The target is the CRISPR system Cms protein Csm2 from Mycobacterium tuberculosis: MSVIQDDYVKQAEVIRGLPKKKNGFELTTTQLRVLLSLTAQLFDEAQQSANPTLPRQLKEKVQYLRVRFVYQSGREDAVKTFVRNAKLLEALEGIGDSRDGLLRFCRYMEALAAYKKYLDPKDK

The starting binder is a nanobody of 116 residues: EVQLVESGGGLVQPGRSLTLSCAASGFTFRSFVMGWYRQAPGKQRELVAAILDTAALYADSVKGRFTISRDNAKNSIYLQMNSLRPEDTALYYCAATSLRTLDEYWGQGTQVTVSS

The predicted pose of the binder on its target:
């Protein structure tokens, strides 16, 4: 069973529970955009693939994405908490070689970003 | 218990090579992102290279000169450092980050000094 459900928009409500500071969330919109930008090329490539099984090149890019998420988490505690609470590493592992799994992960990332912007609209 | 032991540091002349090794124990190697970090005097610790399976990330300052590799059978990672410069002088740390928890584990470090 995929970590990211069919109603991943509801799952993105995890943003509400992230740590807060005086002027909003500890996680900034800029920090979240860094993670989202890492997924953008993968979304485009997966959409253009007709194969329900990811080709080796895309699977390698998913592994690279896991390295990048771990690195950003080690640099910034707010990112670490976000990655943990949204279960992003579990979701990345659960993609396996599934094209639809990768697409769902990317849409979940977009939903998370949209929720953060909605709940913290002044944060740039 | 997770343990990381670095080796292979030393004093070398500019332009020469060194290979660092990190032996790991106490965890399933495949469930961790493994990496090398370094800290020069008066500077912040910085990423040198990280690896998961065959996917590797390098700092711009070492790209093309350093290569990270892993040997799952020996539960070890390596850092091949070629064309060493005085600016590479630092204490080099092996690090492991759990993909499940994001918990980080660090070795004690091995000193690399690049000097005439």

The site lies on target helices. The binder's CDR2 meets target Q63, Y64, R66, V67, R68 and Y71, while CDR3 covers target V70, S73, K80, V83, R84 and L89. Numbering is sequential along each chain, not an antibody scheme. All structures and outcomes here are computed, so they are plausible estimates rather than measurements. Each variant is built on the best design so far, the incumbent, and compared with it.

## Variant 1

Q: What does D53S/A56T do in CDR2?

A: It scores far below the starting design. D53 had hydrogen-bonded to target Q63, and A56 had grazed target Y64. Serine may be too short for that bond, but the variant cannot be placed reliably, and either substitution could be responsible.

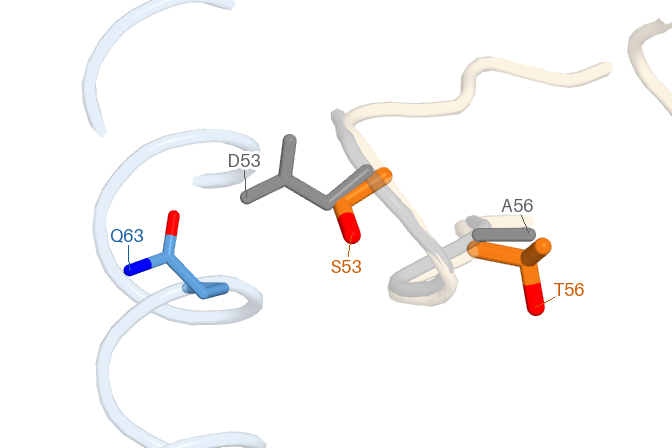
D53S/A56T near target Q63, with old side chains gray, new ones orange and target residues blue. These views use one predicted model apiece and draw its polar contacts as dashes; a bond that most other predictions lack is treated as absent in the text.

## Variant 2

Q: How does L102I/E104Q fare in CDR3?

A: It ranks lower. L102 had nestled among target V70, S73, K80, V83, R84 and L89, while E104 was peripheral. Isoleucine branches nearer the backbone and may fit poorly, though the new pose is uncertain and neither substitution is isolated.

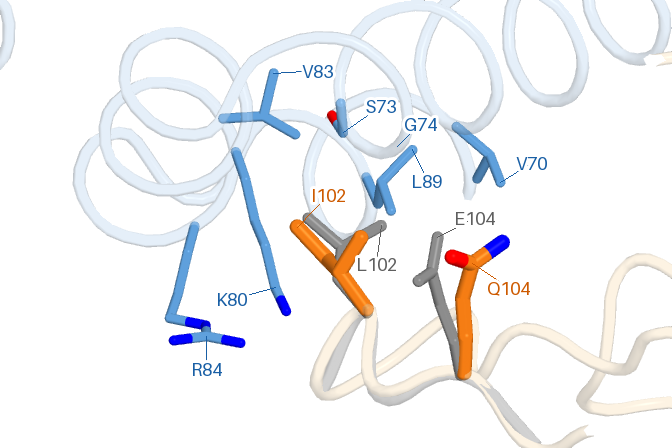
L102I/E104Q with target V70, K80, V83, R84 and L89.

## Variant 3

Q: What follows from A55M in CDR2?

A: It is computed to be strongly unfavorable. The alanine had rested against target Q63 and Y64, perhaps leaving no room for a long methionine. No dependable pose emerges.

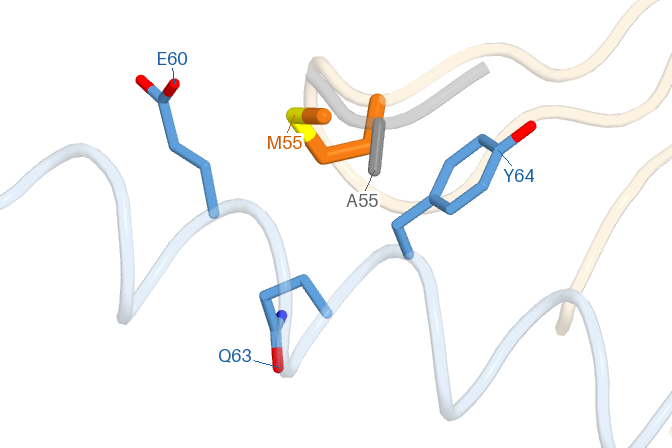
A55M beside target E60, Q63 and Y64.

## Variant 4

Q: What about V33M/A50Y, in CDR1 and CDR2?

A: The pair is far inferior by the score. V33 had packed against target V70, and A50 had just reached target V67. Enlarging both may crowd the helix, but there is no trustworthy pose to check.

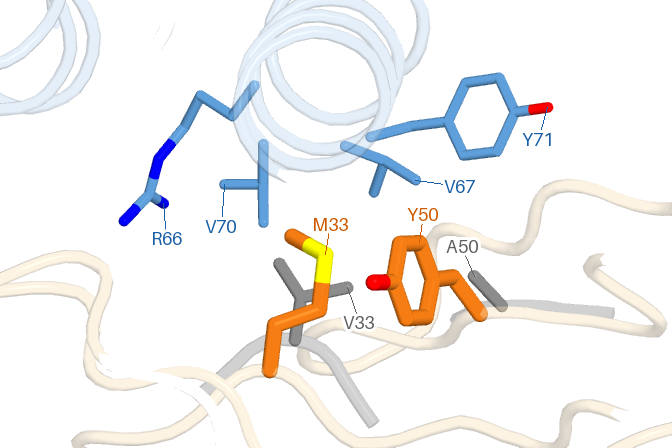
V33M/A50Y with target R66, V67, V70 and Y71.

## Variant 5

Q: How does L102M compare in CDR3?

A: It scores about level, so leucine stays. Methionine keeps the packing with target K80, V83, R84 and L89 but gives up V70 and S73. Neighboring CDR3 contacts also go, possibly offset by gains in CDR2, including a hydrogen bond from T54 to target E60.

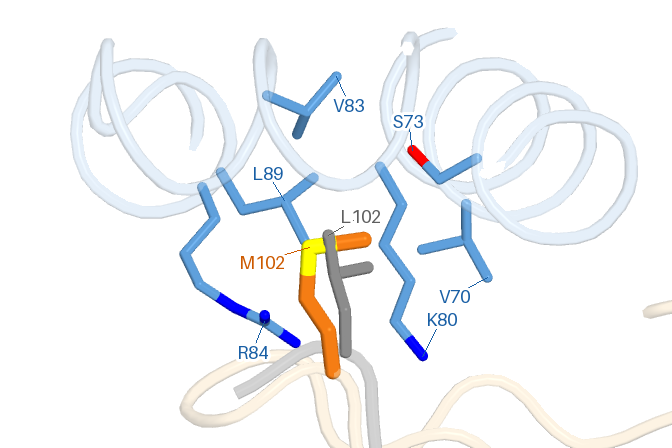
L102M among target V70, S73, K80, V83, R84 and L89.

## Variant 6

Q: What happens with D103I in CDR3?

A: It ranks far lower. D103 had only brushed target R84, and the new placement is unreliable, so contacts explain little. An acid may suit the nearby arginine, or the loop's shape, better than a branched hydrocarbon does.

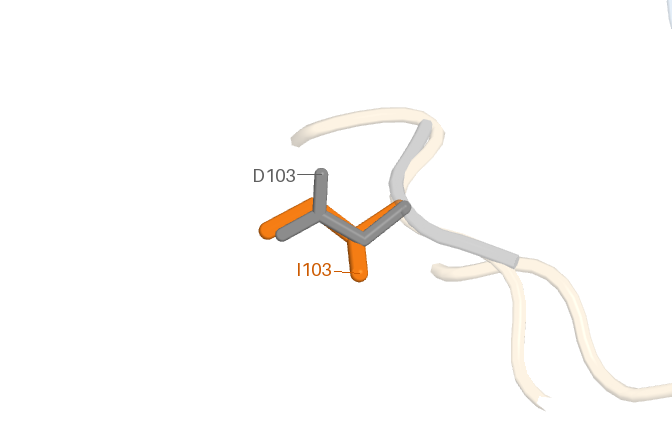
D103I, with the old binder laid onto the new pose and no target residue near enough to draw.

## Variant 7

Q: What does A50L do in CDR2?

A: It is predicted to bind more tightly and becomes the incumbent. Where alanine scarcely reached target V67, leucine packs against both V67 and Y71, and binder L52 also gains contact with that valine. Leucine probably fills a hydrophobic gap.

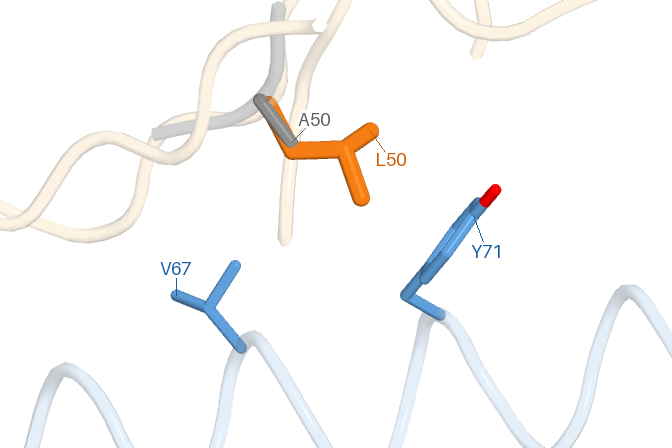
A50L with target V67 and Y71.

## Variant 8

Q: How does L57F/T97W fare, spanning CDR2 and CDR3?

A: It scores far below the incumbent. L57 had lain against target Y64, V67, R68 and Y71, and T97 against target V70. With both aromatics there is no convincing pose, so their combined bulk may be excessive.

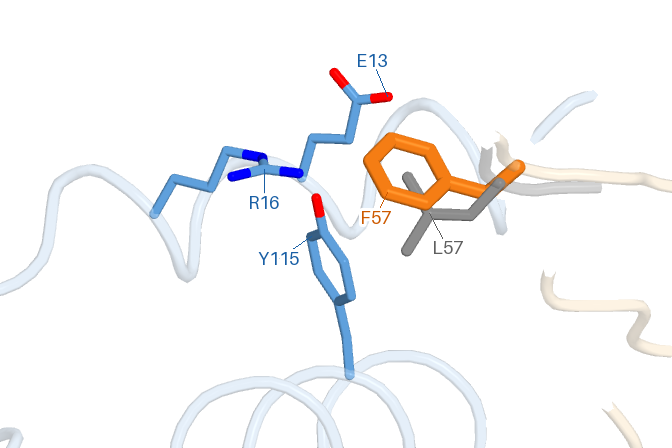
L57F near target E13, R16 and Y115, with the old binder laid onto the new pose.

## Variant 9

Q: What comes of E104N in CDR3?

A: The ranking hardly moves, and the incumbent stays. Glutamate had skimmed target G74 and K80, and asparagine skims only K80. A salt bridge forms from binder R100 to target E93 as one from binder D103 to target R84 disappears, perhaps an even trade.

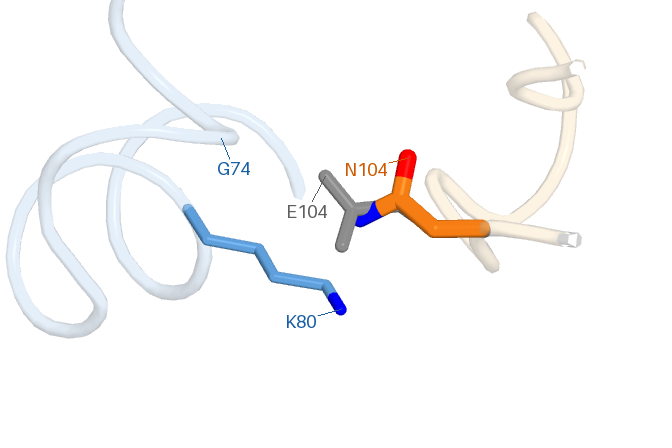
E104N near target G74 and K80.

## Variant 10

Q: What does T97W do alone?

A: It is computed to be roughly neutral and is not kept. Tryptophan packs against target V70 as threonine did, and binder E104 gains a salt bridge to target K80. The large ring seems tolerated here without adding much.

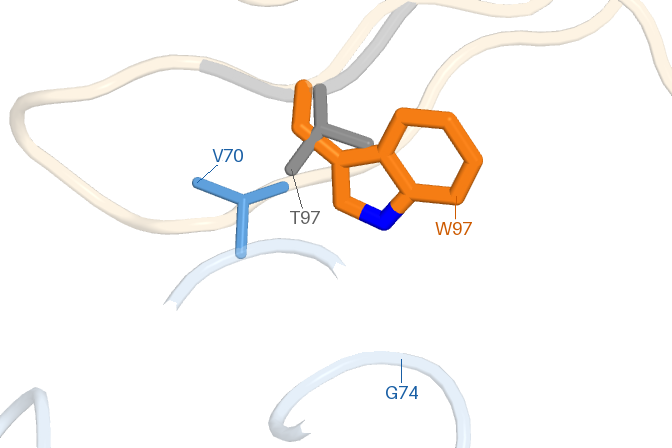
T97W with target V70 and G74.

## Variant 11

Q: How does L99I compare in CDR3?

A: It is predicted to bind more weakly. Both isomers contact target L89, but binder L57 loses target Y64, L102 loses target V70, and D103 loses its salt bridge to target R84. The altered branching may shift how the binder sits.

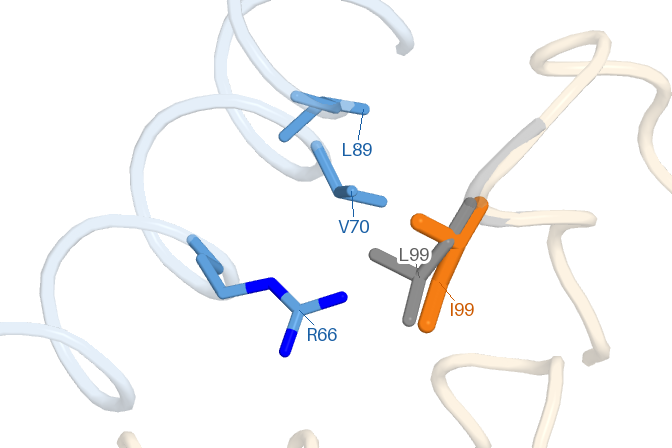
L99I with target R66, V70 and L89.

## Variant 12

Q: What about L57Q in CDR2?

A: It scores about the same and is not adopted. Polar glutamine only grazes target Y64, V67, R68 and Y71, where leucine had packed, and CDR3 loses polar bonds to target R84. New bonds from binder Y37 and E104 to target R75 may compensate.

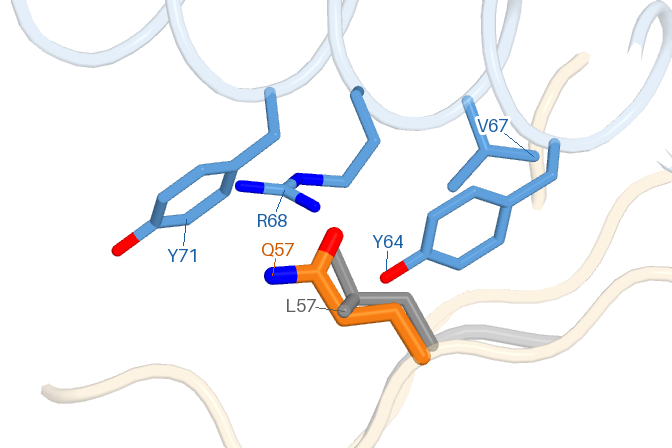
L57Q beside target Y64, V67, R68 and Y71.

## Variant 13

Q: What follows from T54S/L57F in CDR2?

A: The pair is superior by the score, and both substitutions carry forward. S54 lightly touches target E60, whereas threonine had no steady partner. F57 gives up target V67 but retains Y64, R68 and Y71, whose rings and flat guanidinium group may suit an aromatic neighbor. This variant alone cannot divide the credit.

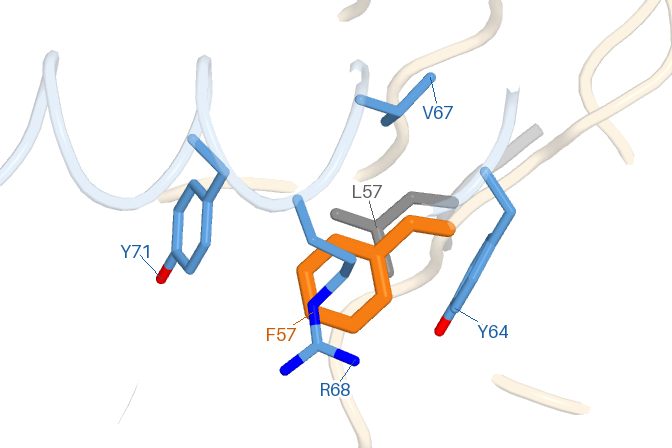
L57F with target Y64, V67, R68 and Y71.

## Variant 14

Q: How does T97W fare on this new incumbent?

A: It ranks far lower. Tryptophan adds target G74 to its V70 contact, but despite some gains elsewhere, binder L52 loses target V67, L102 loses target V70, and D103 loses its bridge to target R84. As in variant 8, W97 and F57 appear hard to accommodate together.

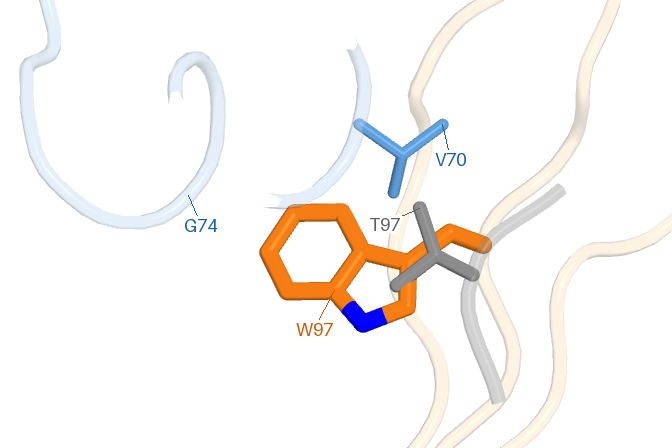
T97W beside target V70 and G74.

## Variant 15

Q: And what of F57L/T97W?

A: It scores on a par with the incumbent, which stays. Leucine regains target V67, and W97 packs against target V70, though binder L102 again loses that valine. Set beside variant 14, this suggests that tryptophan's cost depends on the residue at binder position 57.

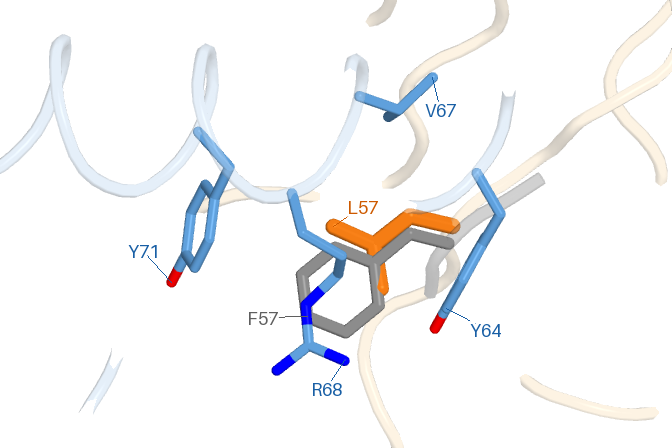
F57L with target Y64, V67, R68 and Y71.

## Variant 16

Q: What does F57L do by itself?

A: It is computed to be unfavorable, so F57 remains. Leucine here contacts target V67 and Y71 but lets go of Y64 and R68. Because binder S54 is unchanged, this supports a role for phenylalanine in the gain of variant 13.

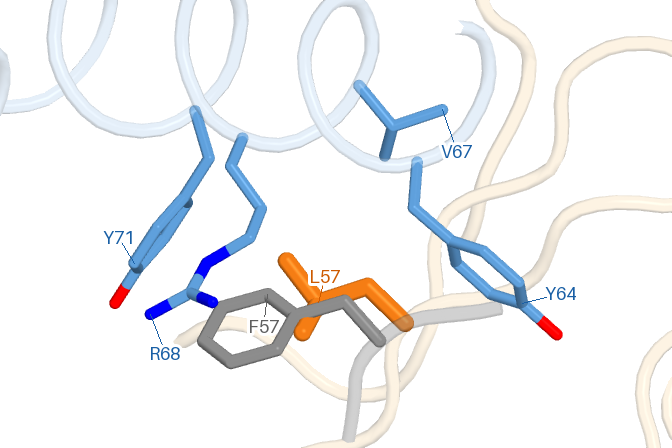
F57L among target Y64, V67, R68 and Y71.

## Variant 17

Q: What does the charge reversal E104R do in CDR3?

A: It scores above the incumbent and replaces it. Glutamate had brushed target G74 and K80, while arginine brushes only G74. These contacts do not explain the gain.

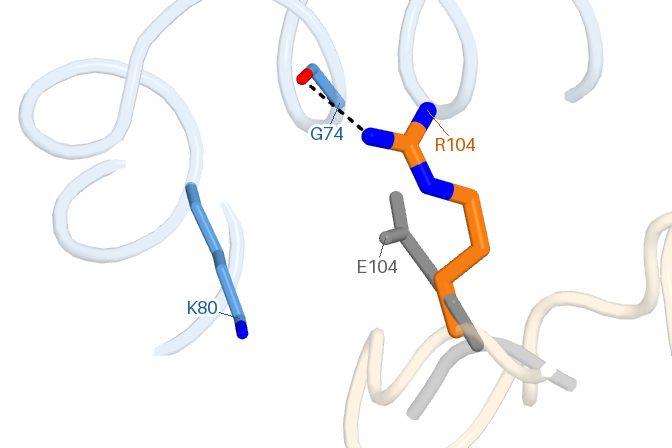
E104R near target G74 and K80.

## Variant 18

Q: How does L50S/A56Y fare in CDR2?

A: It is predicted to bind much more weakly. Serine gives up leucine's packing against target V67 and Y71, and Y56 merely grazes target Y64, as alanine did. New contacts from binder V33 and S54 do not make up the difference. Reopening the hydrophobic gap is a likely cause, although the tyrosine may contribute.

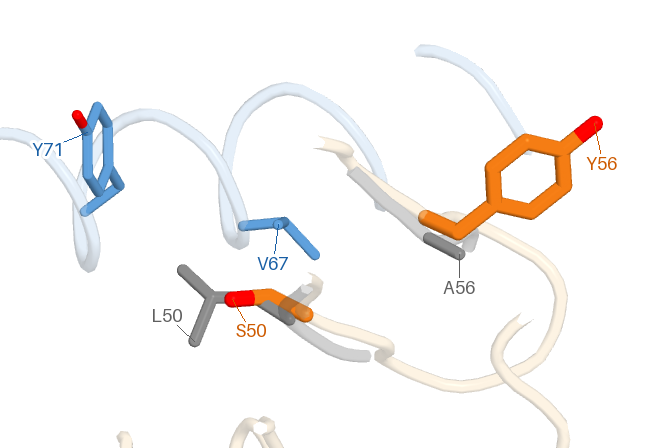
L50S/A56Y with target V67 and Y71.

## The resulting design

The best design is variant 17, which carries A50L/T54S/L57F/E104R and ranks far higher than the start: EVQLVESGGGLVQPGRSLTLSCAASGFTFRSFVMGWYRQAPGKQRELVALILDSAAFYADSVKGRFTISRDNAKNSIYLQMNSLRPEDTALYYCAATSLRTLDRYWGQGTQVTVSS

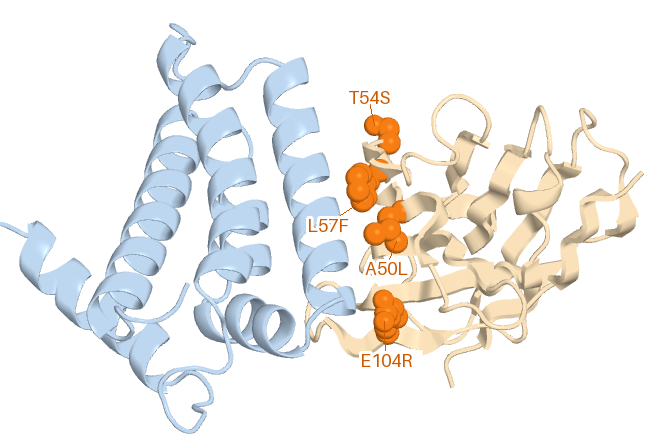
The final complex, with the target pale blue, the binder pale orange and side chains that differ from the start as orange spheres.

The predictions favor a closely fitted hydrophobic face with a few polar anchors. In CDR2 they favor leucine at 50 against target V67 and Y71, and phenylalanine at 57 against target Y64, R68 and Y71. Around these, binder L47 meets target Y71, L52 meets target R66, a small A55 fits beside target Q63 and Y64, and D53 hydrogen-bonds to target Q63.

Binder V33 and T97 cover target V70, and the backbone of binder T101 bonds to target R84. Leucine is preferred to isoleucine at 99, against target L89, and leucine or methionine serves at 102, by target K80, V83 and L89. Arginine is favored at 104 for reasons that remain unclear.

The predictions argue against methionine at 55, isoleucine at 103 and, with F57 present, tryptophan at 97. They also disfavor D53S/A56T, V33M/A50Y, L102I/E104Q and L50S/A56Y, although these are judged only as pairs.